Student: The target is the molybdopterin synthase sulfur carrier subunit from Eubacteriales.

Target sequence: MSGGGCMVTVKIFGVARLRAGTGTFRCDENEVKNIDGLLNRIPNTTRKEAKDLVVLVNGNPAGRHRSLKDGDEVALLAPAGGG

Starting nanobody, numbered sequentially: QVKLEESGGGLVQAGGSLRLSCAASGRTFGVALIGWFRQTPGKERELVAAISRRSPVTHYADSVKGRFTISRDNAKSTVYLQMNSLKPEDTAVYYCAALGAGSDSAYWGPGTQVTVSS

Backbone model:
């Protein structure tokens, strides 16, 4: 029936979840090409804070240039950055 | 580079417990988390739990919260996964991995089989 837009589901863990004010959010594939773009869209999160996150796509470690496609599940894990 | 070795897997009845160990050696530059992952045949590998290299921060998959506990002993350079109240659906190969921020590179152990019989 009605097809949804291309969507990437993002789950946020740890202190990053508290900072963002949500444990999940979704991004339109047309707005976000890769992980680097996704990291810029985390609610209430600065670029400095986002840089410390460990990123998993569909359960596999992923770098900032990893392309995103419809249906991808992204997990963002805060290591409680130093500092 | 870091080298990881898992131990503690085996066969256990549902409701039972196992403790997995992940011994790390070598250099840990760039490692932010040590994580336990699991994989069953035909499925993608999934995160089970992770612990920060430098702080007590931990993360758990919803499916294991309240039953599994990740911890570490810095003196022994070892990360543990205590698995209680085990269920048949916890049956999998469990991998220890060293993970960096924003990196597609990870160092993986060889894996240890956990089998939970009903």
């Amino acid at each position: 029936m009605s097809g949804g837009g291309c969507m990437v589901t993002v789950k946020i863990f740890g202190v990053a979840r508290l900072r963002a004010g949500t444990g999940t959010f979704r991004c339109d594939e047309n707005e976000v090409k890769n992980i680097d773009g996704l990291l810029n869209r985390i609610p209430n999160t600065t670029r400095k804070e986002a840089k410390d996150l460990v990123v998993l796509v569909n359960g596999n470690p992923a770098g900032r240039h990893r392309s995103l496609k419809d249906g991808d599940e992204v997990a963002l894990l805060a290591p409680a950055g130093g500092g | 580079q870091v080298k990881l070795e898992e131990s503690g897997g085996g066969l256990v009845q549902a409701g039972g417990s196992l403790r997995l160990s992940c011994a790390a050696s070598g250099r840990t530059f760039g490692v932010a988390l040590i994580g336990w992952f699991r994989q069953t045949p035909g499925k993608e590998r999934e995160l089970v739990a992770a612990i920060s290299r430098r702080s007590p921060v931990t993360h758990y998959a919803d499916s294991v919260k309240g039953r599994f506990t990740i911890s570490r002993d810095n003196a022994k350079s070892t990360v543990y996964l205590q698995m209680n109240s085990l269920k048949p659906e916890d049956t999998a190969v469990y991998y220890c991995a060293a993970l960096g921020a924003g990196s597609d590179s990870a160092y993986w152990g060889p894996g240890t089989q956990v089998t939970v019989s009903s």

Tutor: All structures and binding outcomes here are computed predictions, and none is an experimental measurement.

Student: What does His59Leu do in the binder's CDR2?

Tutor: It is predicted to be neutral, so the baseline stays. Histidine lies against the target's Phe13, Leu77 and Ala78 and hydrogen-bonds to the Ala78 backbone. Leucine keeps only Phe13 and Leu77, while binder Val57 gains target Pro79. The hydrogen bond appears dispensable.

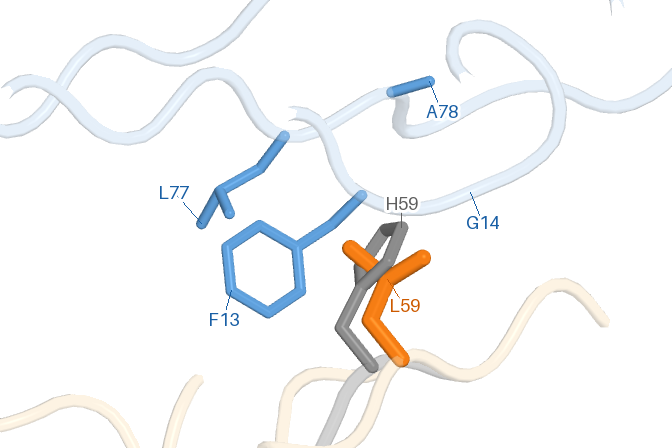
His59Leu beside target Phe13, Leu77 and Ala78, with the old side chain gray, the new one orange and the target's residues blue. Throughout, dashed lines are the polar contacts of just the one model drawn; a bond that most other predictions lack is treated as absent in the text.

Student: What about Leu33Met in CDR1, with Ala101Pro, Gly102Arg and Ser103Asp in CDR3?

Tutor: That mutant ranks lower. Asp103 gains a salt bridge and a backbone hydrogen bond with target Arg64, but position 33 leaves target Val54, Leu77 and Pro79, position 101 leaves Asp52, and position 102 loses its backbone bond to Leu53. The losses probably outweigh the gains, though no single mutation can be blamed.

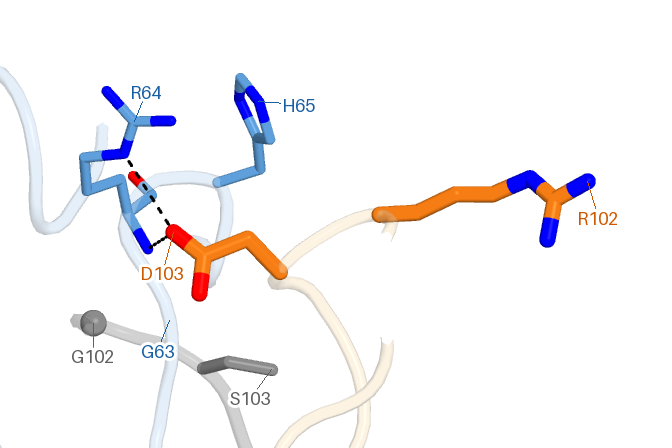
Gly102Arg and Ser103Asp near target Gly63, Arg64 and His65, with the old binder overlaid on the new pose.

Student: And Arg54Glu in CDR2?

Tutor: The ranking hardly moves. Neither side chain makes lasting contact with the target, which may be why reversing the charge matters so little.

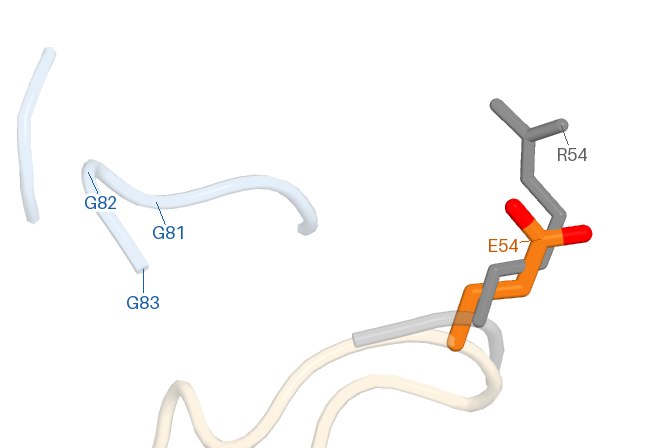
Arg54Glu with target Gly81, Gly82 and Gly83.

Student: How do Leu99Tyr and Ala101Leu fare together in CDR3?

Tutor: They are predicted to be strongly deleterious. In the baseline, Leu99 rests against target Val54 and Pro61, and Ala101 against Asp52. The mutant cannot be placed reliably on the target. Both replacements are bulkier, so either might crowd the interface.

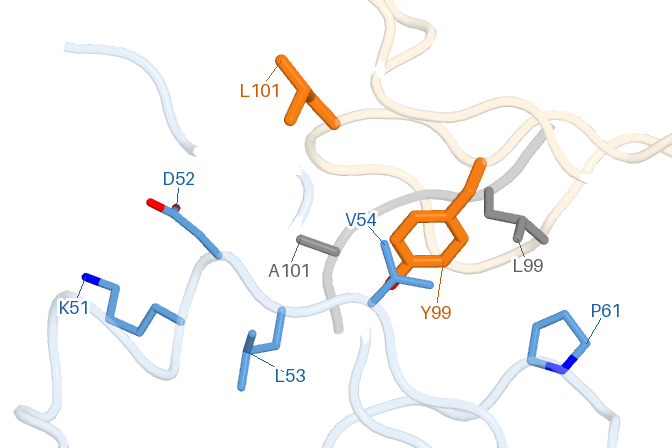
Leu99Tyr and Ala101Leu overlaid on the baseline pose, near target Asp52, Val54 and Pro61.

Student: What happens with Gly102Thr?

Tutor: It ranks about level and is not kept. Threonine preserves the backbone hydrogen bond to target Leu53 and adds contact with Arg64. Glycine seems unnecessary here, but this small branched side chain brings no clear gain.

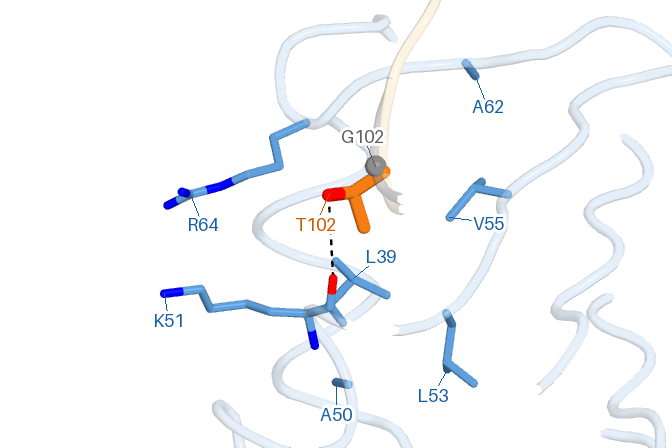
Gly102Thr near target Leu39, Lys51, Leu53 and Arg64.

Student: And the combination of Leu33Tyr, Val57Phe, Leu99Gln and Ser103Pro?

Tutor: It ranks far lower, and its position on the target is uncertain. Leu33, Val57 and Leu99 all make nonpolar contacts in the baseline, the target partners including Val54, Pro79 and Ala80, while Ser103 only skims the loop from Pro61 to Gly63. Added bulk, added polarity or proline's rigidity could each be responsible.

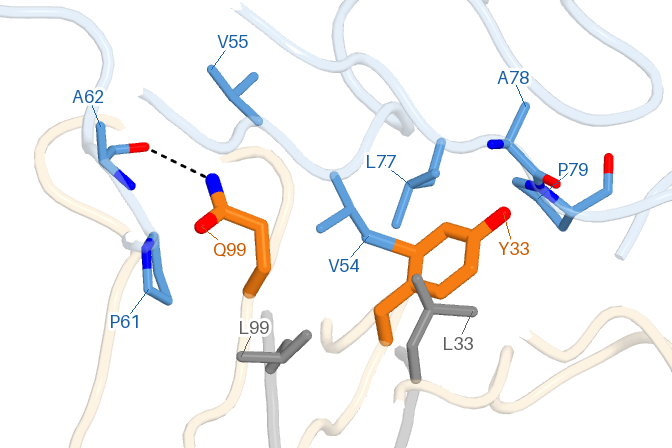
Leu33Tyr and Leu99Gln near target Val54, Pro61, Leu77 and Pro79.

Student: What does Ser52Asp do in CDR2?

Tutor: The prediction is deleterious. Serine touches target Pro79 and hydrogen-bonds to its backbone. Aspartate still touches Pro79 but bonds to the Ala80 backbone instead, while binder His59 loses target Leu77 and binder Leu99 loses Pro61. A larger, charged group may unsettle the fit along this uncharged stretch.

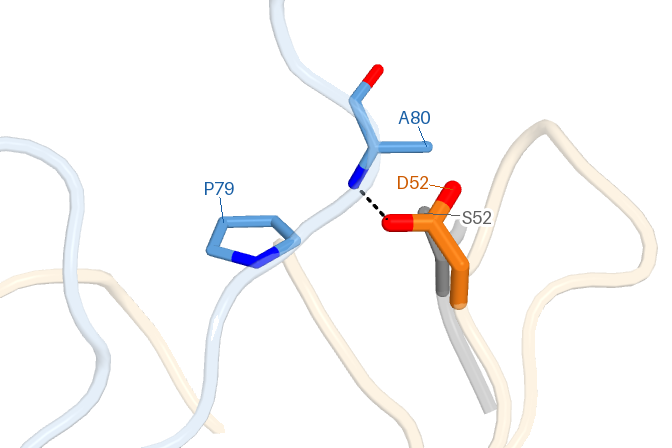
Ser52Asp beside target Pro79 and Ala80.

Student: What about Leu99Tyr by itself?

Tutor: It ranks far lower, with no trustworthy model of the complex. Tyrosine alone is therefore enough to cause a drop like that of the earlier pair. Its ring and hydroxyl probably do not fit where leucine meets target Val54 and Pro61.

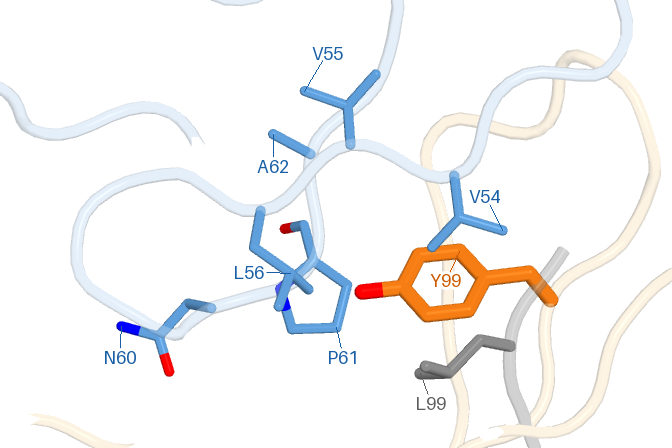
Leu99Tyr with target Val54, Leu56 and Pro61.

Student: And Gly102Leu?

Tutor: This mutant ranks higher and becomes the baseline. The backbone bond to target Leu53 remains, and leucine reaches Leu39, Lys51 and Arg64, although binder Leu99 loses Pro61. Lysine and arginine have nonpolar stems, so with Leu39 they plausibly offer a hydrophobic niche that threonine is too short to fill.

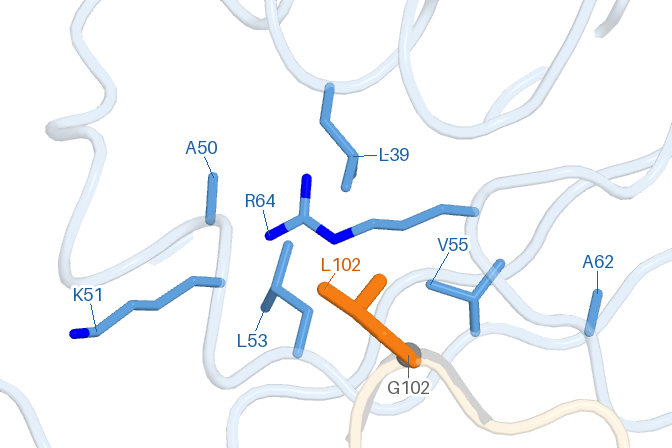
Gly102Leu near target Leu39, Lys51, Leu53 and Arg64.

Student: How do Leu33Met, His59Leu, Ala101Ser and Ser105Thr do together?

Tutor: They are predicted to be beneficial, and all four are carried forward. Met33 keeps leucine's contacts with target Val54, Leu77 and Pro79. Leu59 again holds Phe13 and Leu77 but gives up Ala78. Ser101 stays against Asp52 and adds a hydrogen bond to its backbone, while position 105 remains without a stable contact. The new bond is a plausible contributor, but no mutant isolates it.

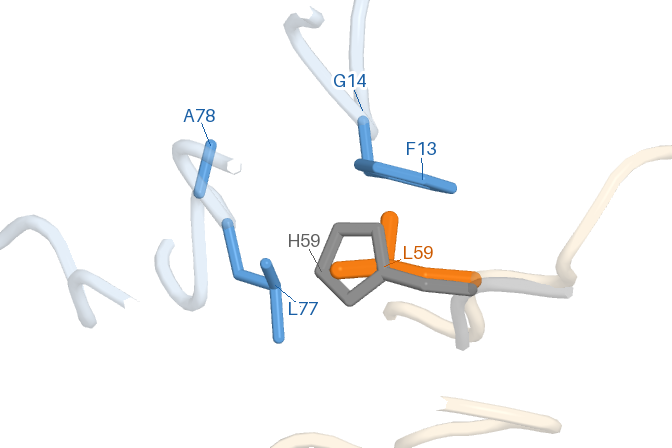
His59Leu near target Phe13, Leu77 and Ala78.

Student: What comes of Leu102Trp?

Tutor: It ranks lower, so leucine stays. Tryptophan retains target Leu39 and the Leu53 backbone bond, extends to Ile35, Val55, Gly63 and Arg64, and hydrogen-bonds to the backbone at Ala50 and Lys51. These richer contacts do not explain the decline, though the large ring may fit only with strain.

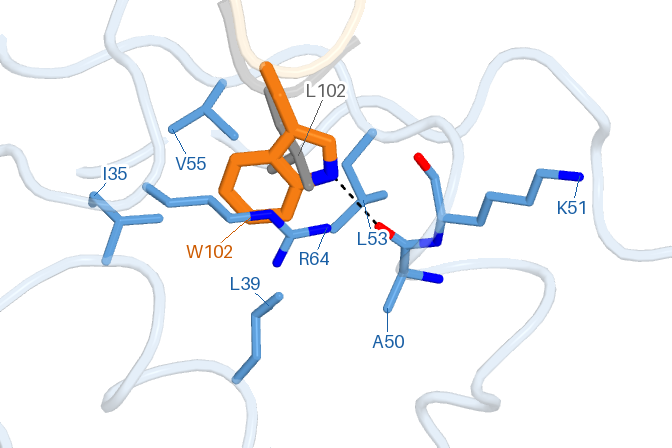
Leu102Trp among target Ile35, Leu39, Ala50, Lys51, Val55 and Arg64.

Student: And Leu99Pro?

Tutor: Strongly deleterious is the prediction, and no dependable pose emerges. Leucine sits against target Val54 in this baseline. Proline has less reach and no backbone amide hydrogen, so it may both forfeit that contact and distort the base of CDR3.

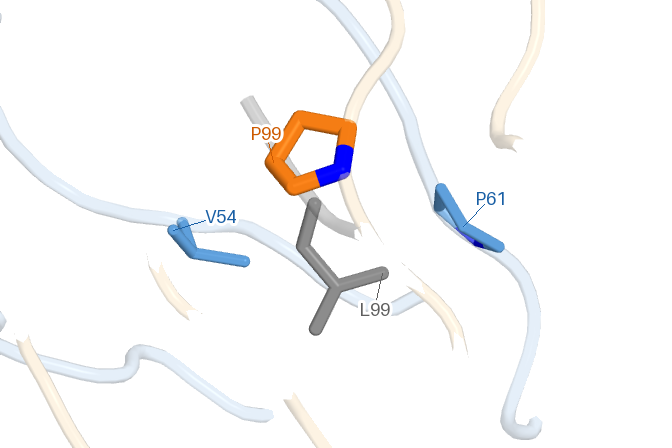
Leu99Pro overlaid on the baseline pose, near target Val54 and Pro61.

Student: What about Gly100Phe with Ala106Gly, both in CDR3?

Tutor: The pair ranks higher and joins the baseline. Phe100 only grazes target Val54, as glycine does. Position 106 goes from resting on target Pro61 to just brushing it, and binder Leu47 loses a contact with target Phe13. The contacts do not account for the gain. Loop shape may be involved, but neither mutation can be credited alone.

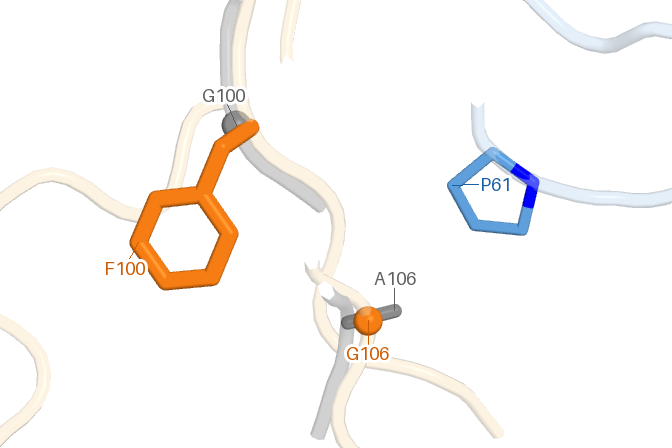
Ala106Gly and Gly100Phe with target Pro61.

Student: Does Phe100Tyr change anything?

Tutor: It is predicted to be neutral, and phenylalanine remains. Either ring makes only glancing contact with target Val54, so the hydroxyl seems to matter little. Elsewhere, binder Leu47 trades target Leu56 for Phe13, and binder Asp104 gains a hydrogen bond to the target's Gly63 backbone.

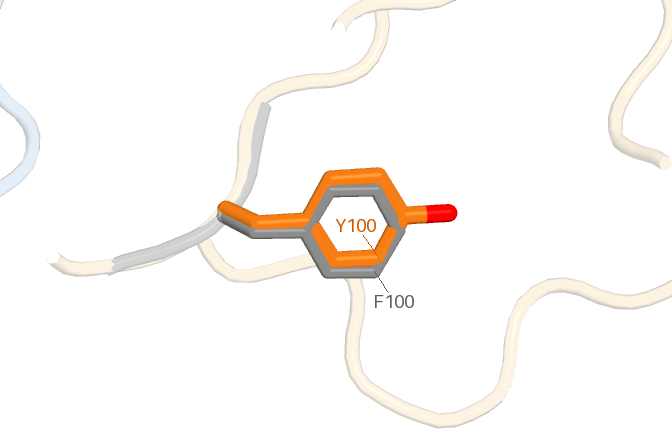
Phe100Tyr, with no target residue close enough to be drawn.

Student: How does Met33Glu fare with Ser103Asn?

Tutor: That mutant ranks far lower and has no convincing placement. In the baseline, Met33 covers target Val54, Leu77 and Pro79, and Ser103 forms a backbone hydrogen bond with Ala62. Burying a charge against that hydrophobic patch is the likelier problem, although asparagine may share the blame.

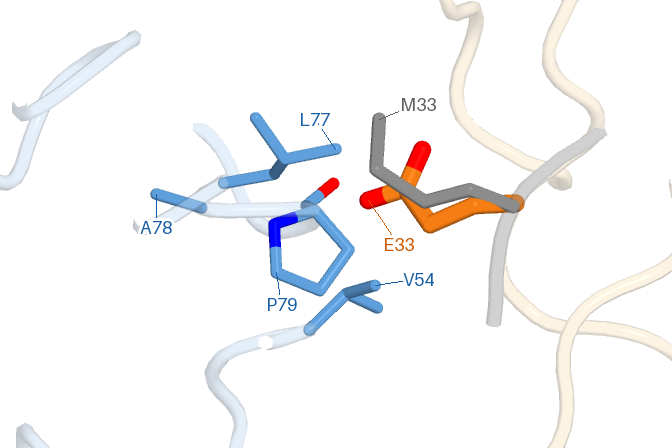
Met33Glu overlaid on the baseline pose, near target Val54, Leu77 and Pro79.

Student: And Ser52Ala?

Tutor: The ranking is essentially unchanged, so serine stays. Alanine still touches target Pro79 but cannot make the hydrogen bond. Binder Ala32 also loses Pro79, and binder Leu47 loses target Leu56. Taken with the aspartate result, this suggests that being small and uncharged matters more here than the bond does.

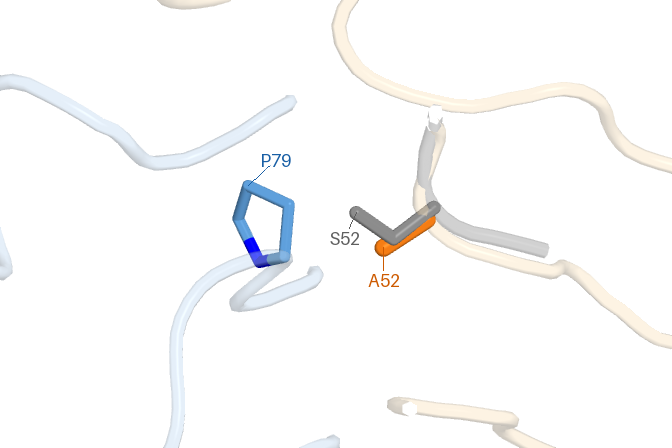
Ser52Ala beside target Pro79.

Student: What does Val57Thr do in CDR2?

Tutor: It is predicted to be neutral and is not adopted. Valine contacts target Pro79 and Ala80, whereas threonine keeps only Pro79. The two have similar shapes, and this spot appears to tolerate a hydroxyl.

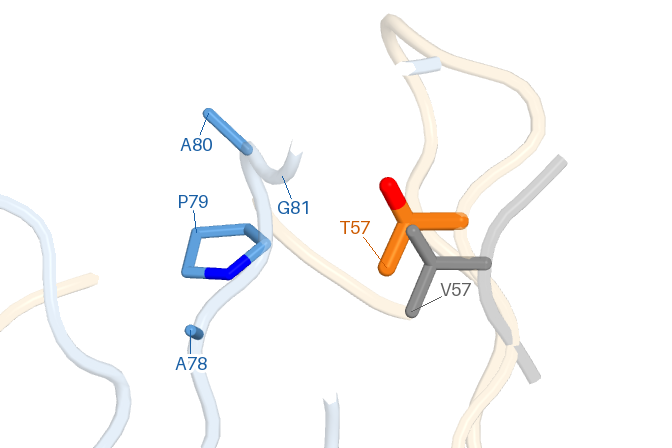
Val57Thr near target Pro79 and Ala80.

Student: Which design ranks highest overall?

Tutor: The one carrying Leu33Met, His59Leu, Gly100Phe, Ala101Ser, Gly102Leu, Ser105Thr and Ala106Gly. It ranks far above the starting nanobody, and its interface is predicted with confidence.

Final sequence: QVKLEESGGGLVQAGGSLRLSCAASGRTFGVAMIGWFRQTPGKERELVAAISRRSPVTLYADSVKGRFTISRDNAKSTVYLQMNSLKPEDTAVYYCAALFSLSDTGYWGPGTQVTVSS

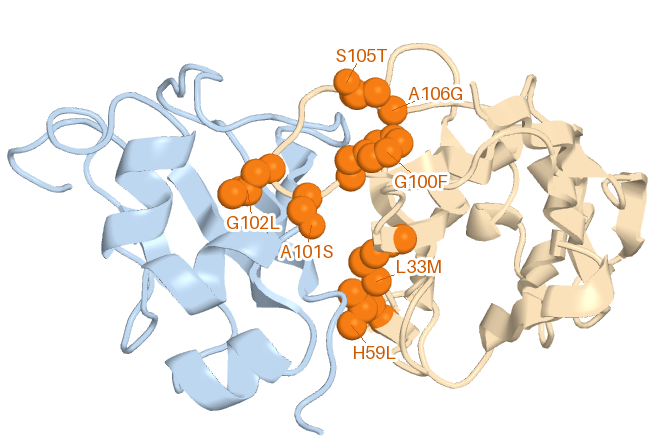
The final complex, with the target pale blue, the binder pale orange and the side chains that differ from the start as orange spheres.

Student: So what does this target want from a binder?

Tutor: The predictions favor nonpolar side chains of moderate size over the target's Phe13, Val54, Leu56, Pro61, Leu77 and Pro79. That means leucine or methionine at binder position 33 and leucine at 99, supported by framework residues Phe37, Leu47 and Trp108. Position 59 accepts histidine or leucine.

In CDR3, they favor leucine at 102, against target Leu39 and Lys51, with its backbone bonded to Leu53. The binder's Ser101 and Ser103 add hydrogen bonds to the target backbone at Asp52 and Ala62, and an aromatic residue at 100 is favored along with Gly106, though these contributions are not separated. Beside target Pro79, the predictions favor serine or alanine at binder position 52 and valine or threonine at 57.

They argue against tyrosine or proline at 99, aspartate at 52, tryptophan in place of Leu102 and, less certainly, a charge at 33. Extra contacts or a new salt bridge do not ensure a higher rank, and the favored designs keep both the hydrophobic contacts and the backbone bond to target Leu53.